Side-chain choices for a minibinder against a DUF1330 domain

The binder covers a largely nonpolar patch on a DUF1330 domain-containing protein from Parvibaculaceae, made of one face of a helix, the neighbouring strands and nearby loops. The binder, 87 residues long, meets it mainly with its first helix and its strands. All structures and outcomes here are computed by prediction, and none is measured.

Target sequence: MPSQITHPVEDRIARIMTAYAEHPEGSVPTKAQWDMLAGLPDTATVALINHFRFRERAVYPDGRATELNGHEAFGLYTAVSGDALTRAGGHFLMMSLPAGTLIGDDAQWDLVAIGQYQNPQGIFAIFEDPEYRDCFIHRTAALAAQRVSLCTM

Starting binder: MTKKEKKAFLKMAVQIIRYANPKADILQFFSPDSKTGKITPFSGEREDAVEEIKKFKEYIKNNPDIGEDKEELEKLIDEFLEKIEKV

Replacements are always in the binder. Each design is built on and compared with the working design, the best so far, which begins as the starting binder.

Problem 1. Does I16Y/F29E hurt predicted binding?

Solution. Yes, it hurts, and the starting binder stays. I16, on the binder's first helix, lies against target M95, L97 and L111, while F29, on its first strand, only grazes target L97. The variant cannot be placed on the target with confidence. Tyrosine may crowd that nonpolar cluster, or glutamate may unsettle the binder's fold.

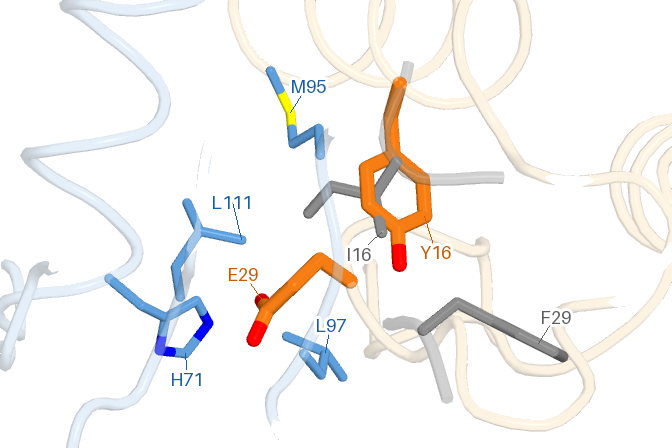
I16Y/F29E near target H71, M95, L97 and L111, with old side chains in gray, new ones in orange and target residues in blue. In every panel, a dashed line is a polar contact in that particular model; the text counts only contacts that most of the models share.

Problem 2. Might the F9A/F30P variant be expected to bind more poorly?

Solution. No, it should bind better, and it becomes the working design. On the first helix, A9 keeps F9's contact with target E72 but gives up target H71. On the first strand, P30 touches target H71 and L97 as F30 did. Binder M12 now reaches target H71, and the backbone of binder I39 gains hydrogen bonds to target N69 and E72, although binder Q15 leaves target M95. Removing the bulky rings may let the binder settle closer, but neither replacement can be credited alone.

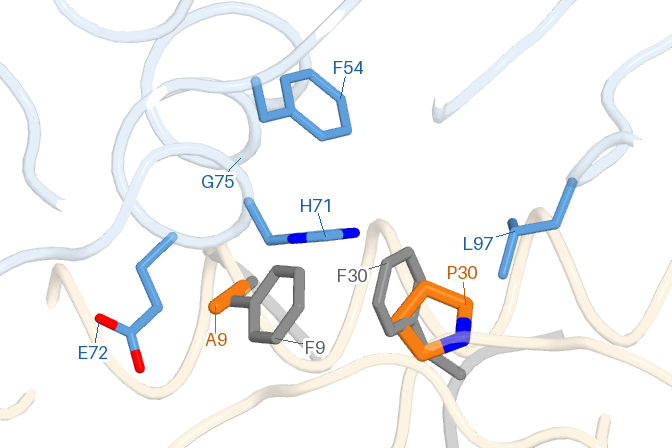
F9A/F30P with target F54, H71, E72, G75 and L97.

Problem 3. Weaker or stronger in prediction: the binder with A9N/I16M/I39N?

Solution. Weaker, so the working design stands. N9 adds a hydrogen bond to the backbone of target E72, and M16 adds target M95 to its packing partners. On the second strand, however, N39 has no lasting contact, whereas I39 made backbone hydrogen bonds to target N69 and E72 and lay against H71 and E72. Asparagine suits strands less well than isoleucine, which may explain the loss. Binder M1 and P30 also slip from target L68 and L97, respectively.

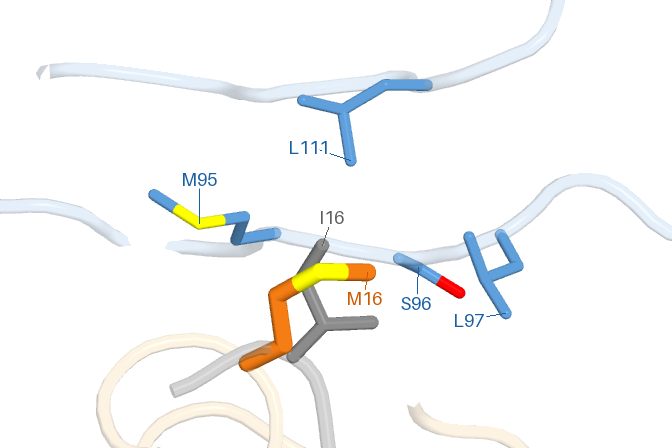
I16M with target M95, S96, L97 and L111.

Problem 4. Evaluate how M12F affects the binder compared with the working design.

Solution. It is predicted to outperform it by a wide margin and takes its place. M12, on the first helix, rests on target H71, F74, G75 and T78. F12 keeps these and extends to target F54 and L111. Glycine has no side chain, so target G75 leaves room on the helix face, and a broad, rigid ring plausibly fills it better than flexible methionine. Binder A9 also gains a backbone hydrogen bond to target H71, and binder Q15 returns to target M95.

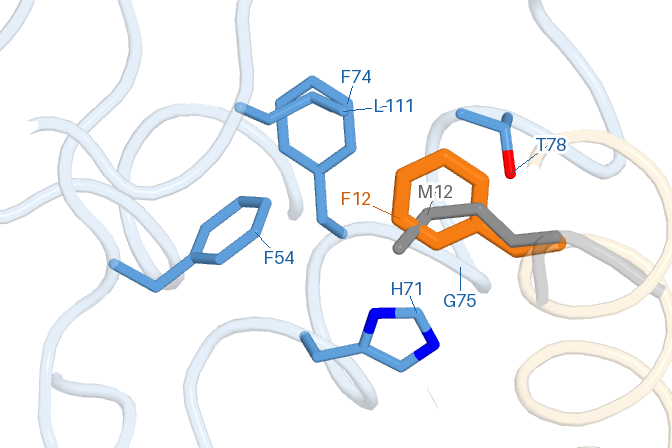
M12F with target F54, H71, F74, G75, T78 and L111.

Problem 5. Say what I39V does to the modelled interaction.

Solution. Nothing notable, and the working design keeps I39. Valine makes the same backbone hydrogen bonds to target N69 and E72 and the same packing against H71 and E72. Both side chains branch at the beta carbon and favor strands, so holding the backbone in position seems to matter more than isoleucine's extra carbon.

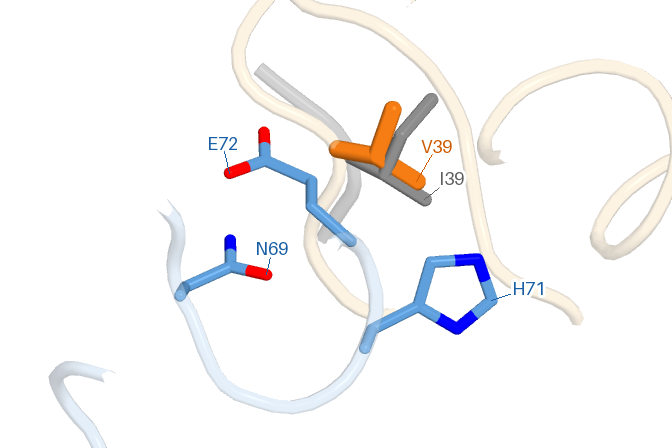
I39V with target N69, H71 and E72.

Problem 6. Does M1E/Q28Y disrupt the predicted association?

Solution. Yes, severely, and it is set aside. M1, at the binder's tip, leans on target L68 and E72. E1 finds no stable partner, perhaps because target E72 repels its charge. On the first strand, Y28 touches target A99 where Q28 touched L97. Binder A9 loses its hydrogen bond to target H71, and binder Y19 leaves target M94. Either replacement could be responsible.

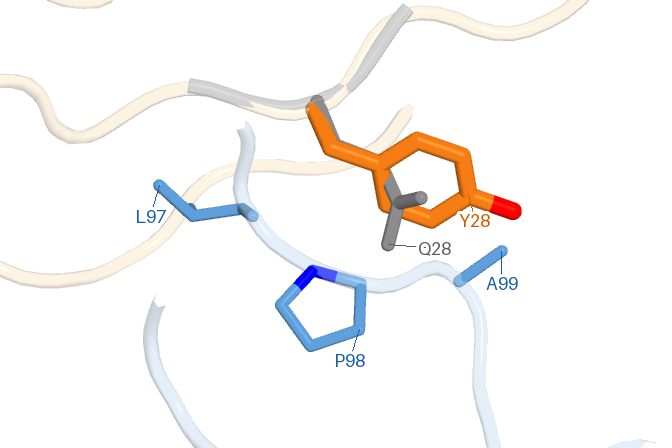
Q28Y with target L97, P98 and A99.

Problem 7. Does A13M/Y19G/F29E hurt predicted binding?

Solution. Yes, badly, and it is not kept. No reliable bound structure emerges. Y19, on the first helix, normally covers target F92, M94 and M95, and glycine removes that ring while making the helix more flexible. Methionine adds bulk where A13 just brushes target H71, and F29E again trades a nonpolar ring for a charge. Any of these could contribute.

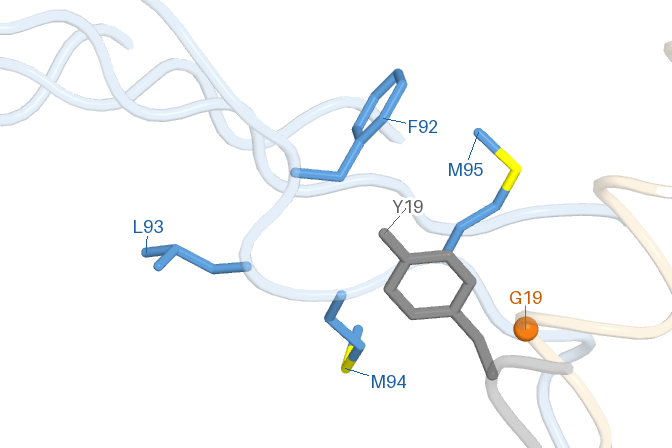
Y19G with target F92, L93, M94 and M95.

Problem 8. Might the F12N/P30L variant be expected to bind more poorly?

Solution. Yes, poorer binding is expected, so F12 and P30 stay. N12 touches target G75 and T78 and hydrogen-bonds to T78, but abandons F54, H71, F74 and L111. L30 keeps target H71 and loses L97. Binder P41 picks up target H71 as binder A9 and I39 lose their contacts with it. The new polar bond probably cannot repay the lost nonpolar packing.

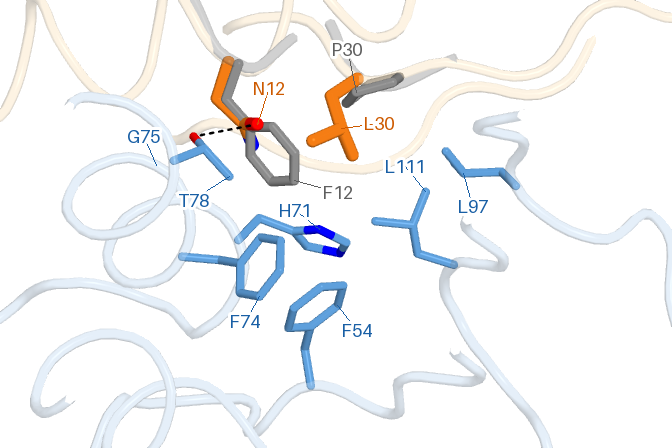
F12N/P30L with target F54, H71, F74, G75, T78, L97 and L111.

Problem 9. Weaker or stronger in prediction: the binder with K38R/I39V?

Solution. Neither, and the working design is unchanged. K38, on the second strand, only skims target E67, N69 and E72. R38 forms a salt bridge with target E72 and a hydrogen bond to the backbone of E67, while V39 keeps its backbone bonds but loses its packing. Exposed polar contacts compete with water, which may be why these bring no net gain.

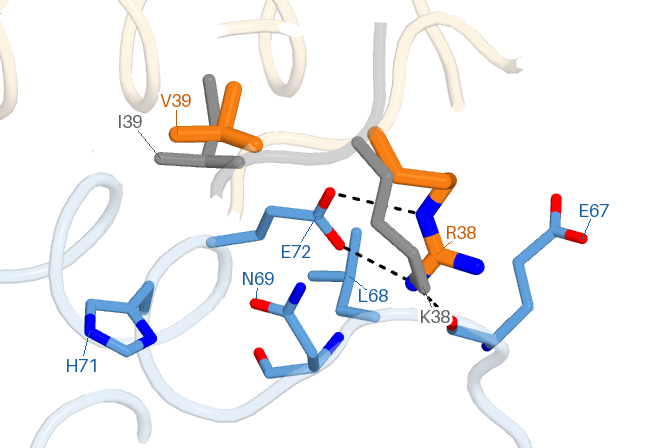
K38R/I39V with target E67, L68, N69, H71 and E72.

Problem 10. Evaluate how F12M/P30F affects the binder compared with the working design.

Solution. It is predicted to underperform it greatly and is dropped. Both positions revert to their starting residues. M12 touches target F54, F74 and G75 but misses H71, T78 and L111. F30 has the same partners as P30, yet binder I16 leaves target L97, and the backbone bonds from binder A9 to target H71 and binder I39 to target N69 disappear. This agrees with the benefit of F12 in design 4, though F30 may add to the cost.

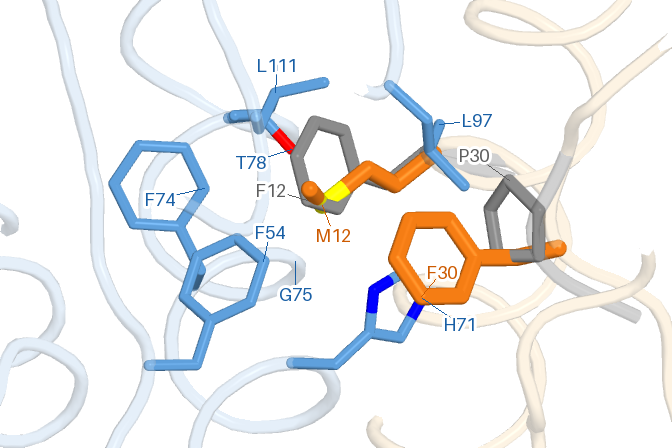
F12M/P30F with target F54, H71, F74, G75, T78, L97 and L111.

Problem 11. Say what A8H/F12N does to the modelled interaction.

Solution. It loosens it sharply, leaving the binder's position uncertain, and is not adopted. A8, on the first helix, sits against target L76, where histidine may be too large, and N12 removes the ring that lies across the target helix. Design 8 keeps a defined placement with N12, which casts suspicion on H8 without isolating it.

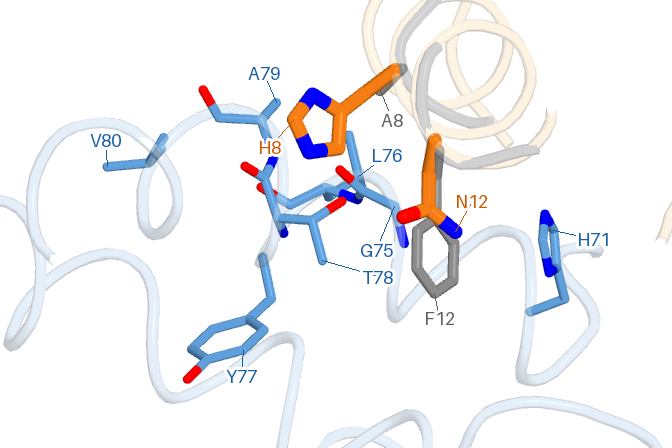
A8H/F12N laid onto the working design's pose, with target H71, G75, L76, Y77, T78, A79 and V80.

Problem 12. Does Q28S disrupt the predicted association?

Solution. No, association is essentially unaffected, and Q28 stays in the working design. Serine touches target L97 as glutamine does, so a long side chain seems unnecessary. Binder A9's hydrogen bond to target H71 disappears at no evident cost, suggesting that it too is dispensable.

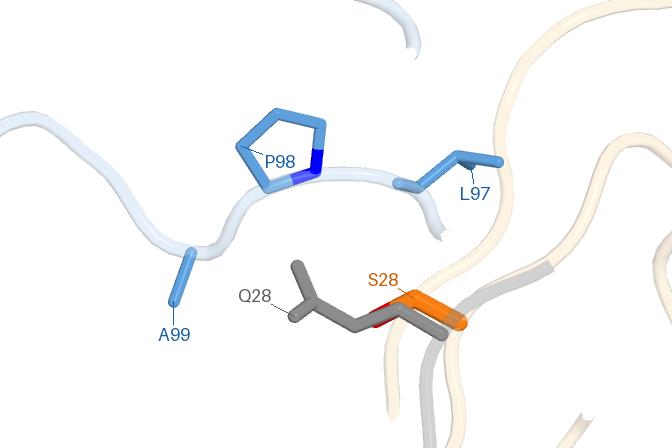
Q28S with target L97, P98 and A99.

Problem 13. Does A13Q/Q28W hurt predicted binding?

Solution. Yes, greatly, and it is discarded. The prediction settles on no dependable arrangement. Both replacements add bulk, A13Q beside target H71 and Q28W beside target L97. Crowding is plausible at either site, since designs 6 and 7 also enlarge these positions and fare badly, but always alongside other replacements.

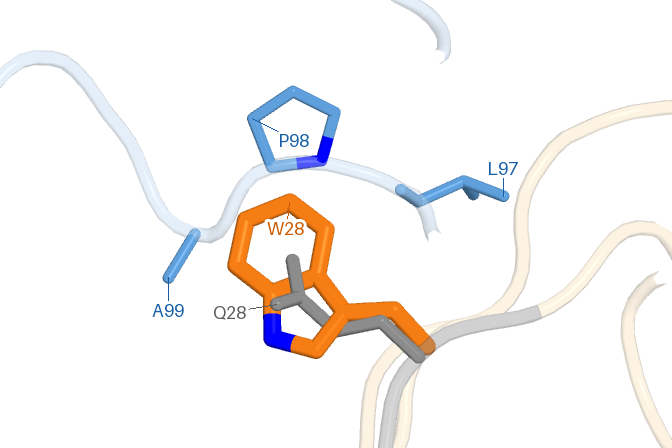
Q28W with target L97, P98 and A99.

Problem 14. Might the E5D/F29D variant be expected to bind more poorly?

Solution. Yes, much poorer binding is expected, with no trustworthy placement, so the working design holds. E5, on the first helix, lies along target L68 and L76. Aspartate keeps the charge but is shorter and less suited to a helix. F29 hardly meets the target, yet every design making it acidic loses a confident placement. It may support the binder's own core, though it is never changed alone.

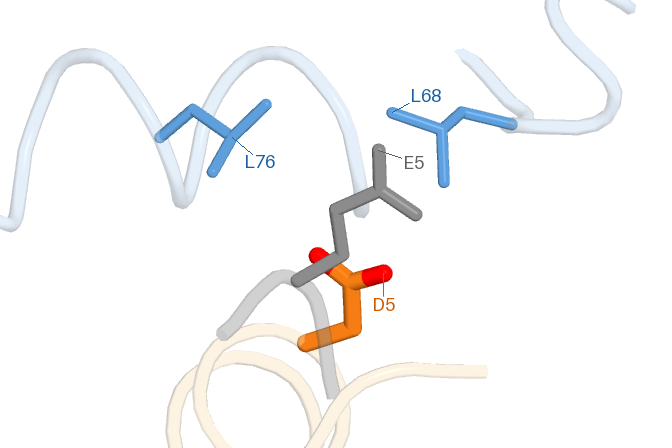
E5D laid onto the working design's pose, with target L68 and L76.

Problem 15. Weaker or stronger in prediction: the binder with A9P?

Solution. Much weaker, so A9 stays. P9 still touches target E72 but lacks the backbone hydrogen bond to target H71. Design 12 tolerates that loss, so a distorted helix is the likelier cause, as proline has no amide hydrogen to continue helical bonding. Contacts along the helix accordingly fall away: binder M1 leaves target E72, binder E5 leaves target L68, and binder Y19 leaves target F92.

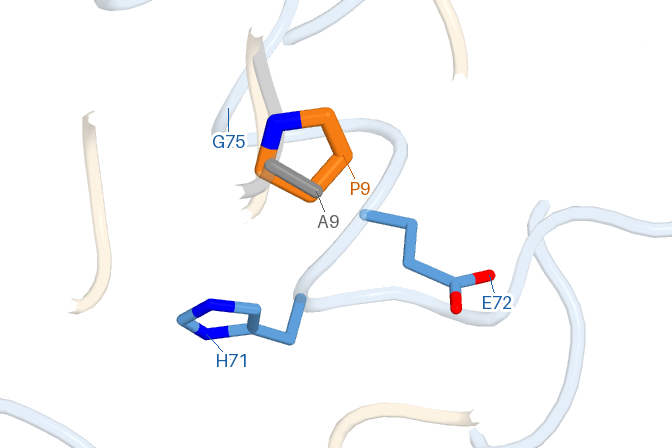
A9P with target H71, E72 and G75.

Problem 16. Evaluate how A8S/A9V/Y19K affects the binder compared with the working design.

Solution. It is predicted to fall far short and is not carried forward. Its bound position is unresolved, so explanations rest on the old contacts. Serine brings a hydroxyl to target L76, valine brings a branched side chain to target H71 and E72, and lysine puts a charge where a ring covered target F92, M94 and M95. Serine and valine also favor helices less than alanine does.

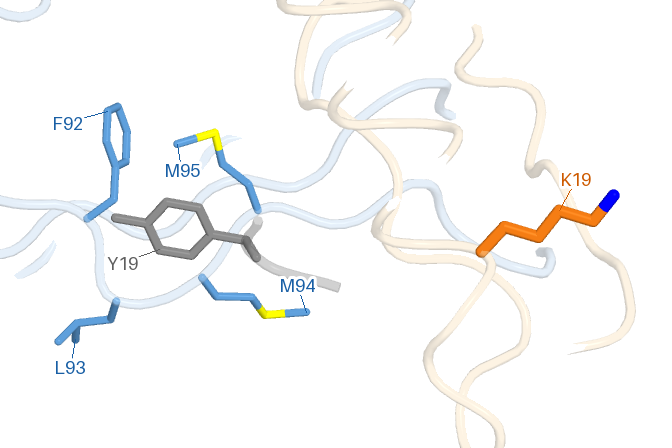
Y19K laid onto the working design's pose, with target F92, L93, M94 and M95.

Problem 17. Say what A9L/P41V does to the modelled interaction.

Solution. It loosens it greatly, with no credible complex, and the working design remains. Leucine may not fit where A9 meets target H71 and E72, although the starting binder accommodates phenylalanine there. P41, on the second strand, has only slight contact with target L97, but its ring may shape the binder's backbone. The contacts do not settle the cause.

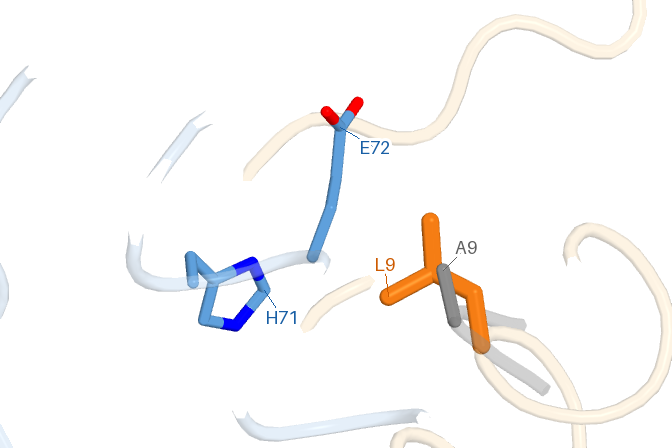
A9L with target H71 and E72.

Problem 18. Does Y19F/Q28S/I39V disrupt the predicted association?

Solution. No, association is promoted, and this becomes the working design. F19 covers target F92, M94 and M95 as Y19 did, S28 stays on target L97, and V39 keeps the backbone bonds to target N69 and E72. Binder K38 gains a hydrogen bond to the backbone of target E67, while binder A9 loses its bond to target H71 and binder F12 leaves target F54. Q28S and I39V are each neutral alone, which points to Y19F, whose lack of a hydroxyl may suit the nonpolar patch. A joint effect remains possible.

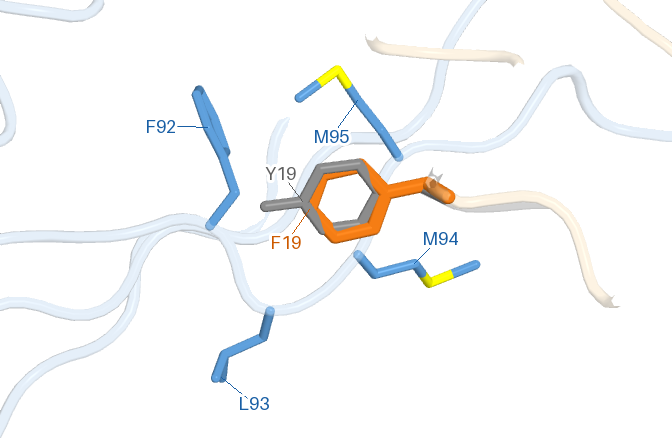
Y19F with target F92, L93, M94 and M95.

Design 18 is the best overall. It carries F9A/M12F/Y19F/Q28S/F30P/I39V, has a confidently modelled interface, and is predicted to bind far better than the starting binder.

Final binder: MTKKEKKAALKFAVQIIRFANPKADILSFPSPDSKTGKVTPFSGEREDAVEEIKKFKEYIKNNPDIGEDKEELEKLIDEFLEKIEKV

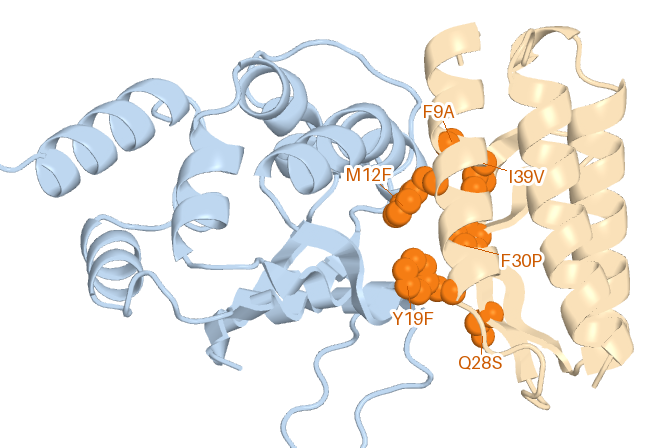
The whole final complex, with the target in pale blue, the binder in pale orange and side chains that differ from the start as orange spheres.

Against this target, the predictions favor an unbroken helix presenting nonpolar rings. The clearest preference is for phenylalanine at binder position 12, over target F74, G75, T78 and L111. Phenylalanine at binder position 19 suits target F92, M94 and M95, and isoleucine at 16 serves near target L97. Alanine at 9 and proline at 30 are favored as a pair. On the binder's second strand, isoleucine or valine at 39 supports backbone hydrogen bonds to target N69 and E72, and on its first, glutamine or serine suffices at 28.

The predictions disfavor proline at binder position 9. Less certainly, because these replacements come in combinations, they disfavor asparagine at 12 or 39, loss of the ring at 19, bulk at 8, 13 or 28, and acidic residues at 1 or 29. Overall they favor close nonpolar packing and a well-placed backbone over added side-chain hydrogen bonds or salt bridges.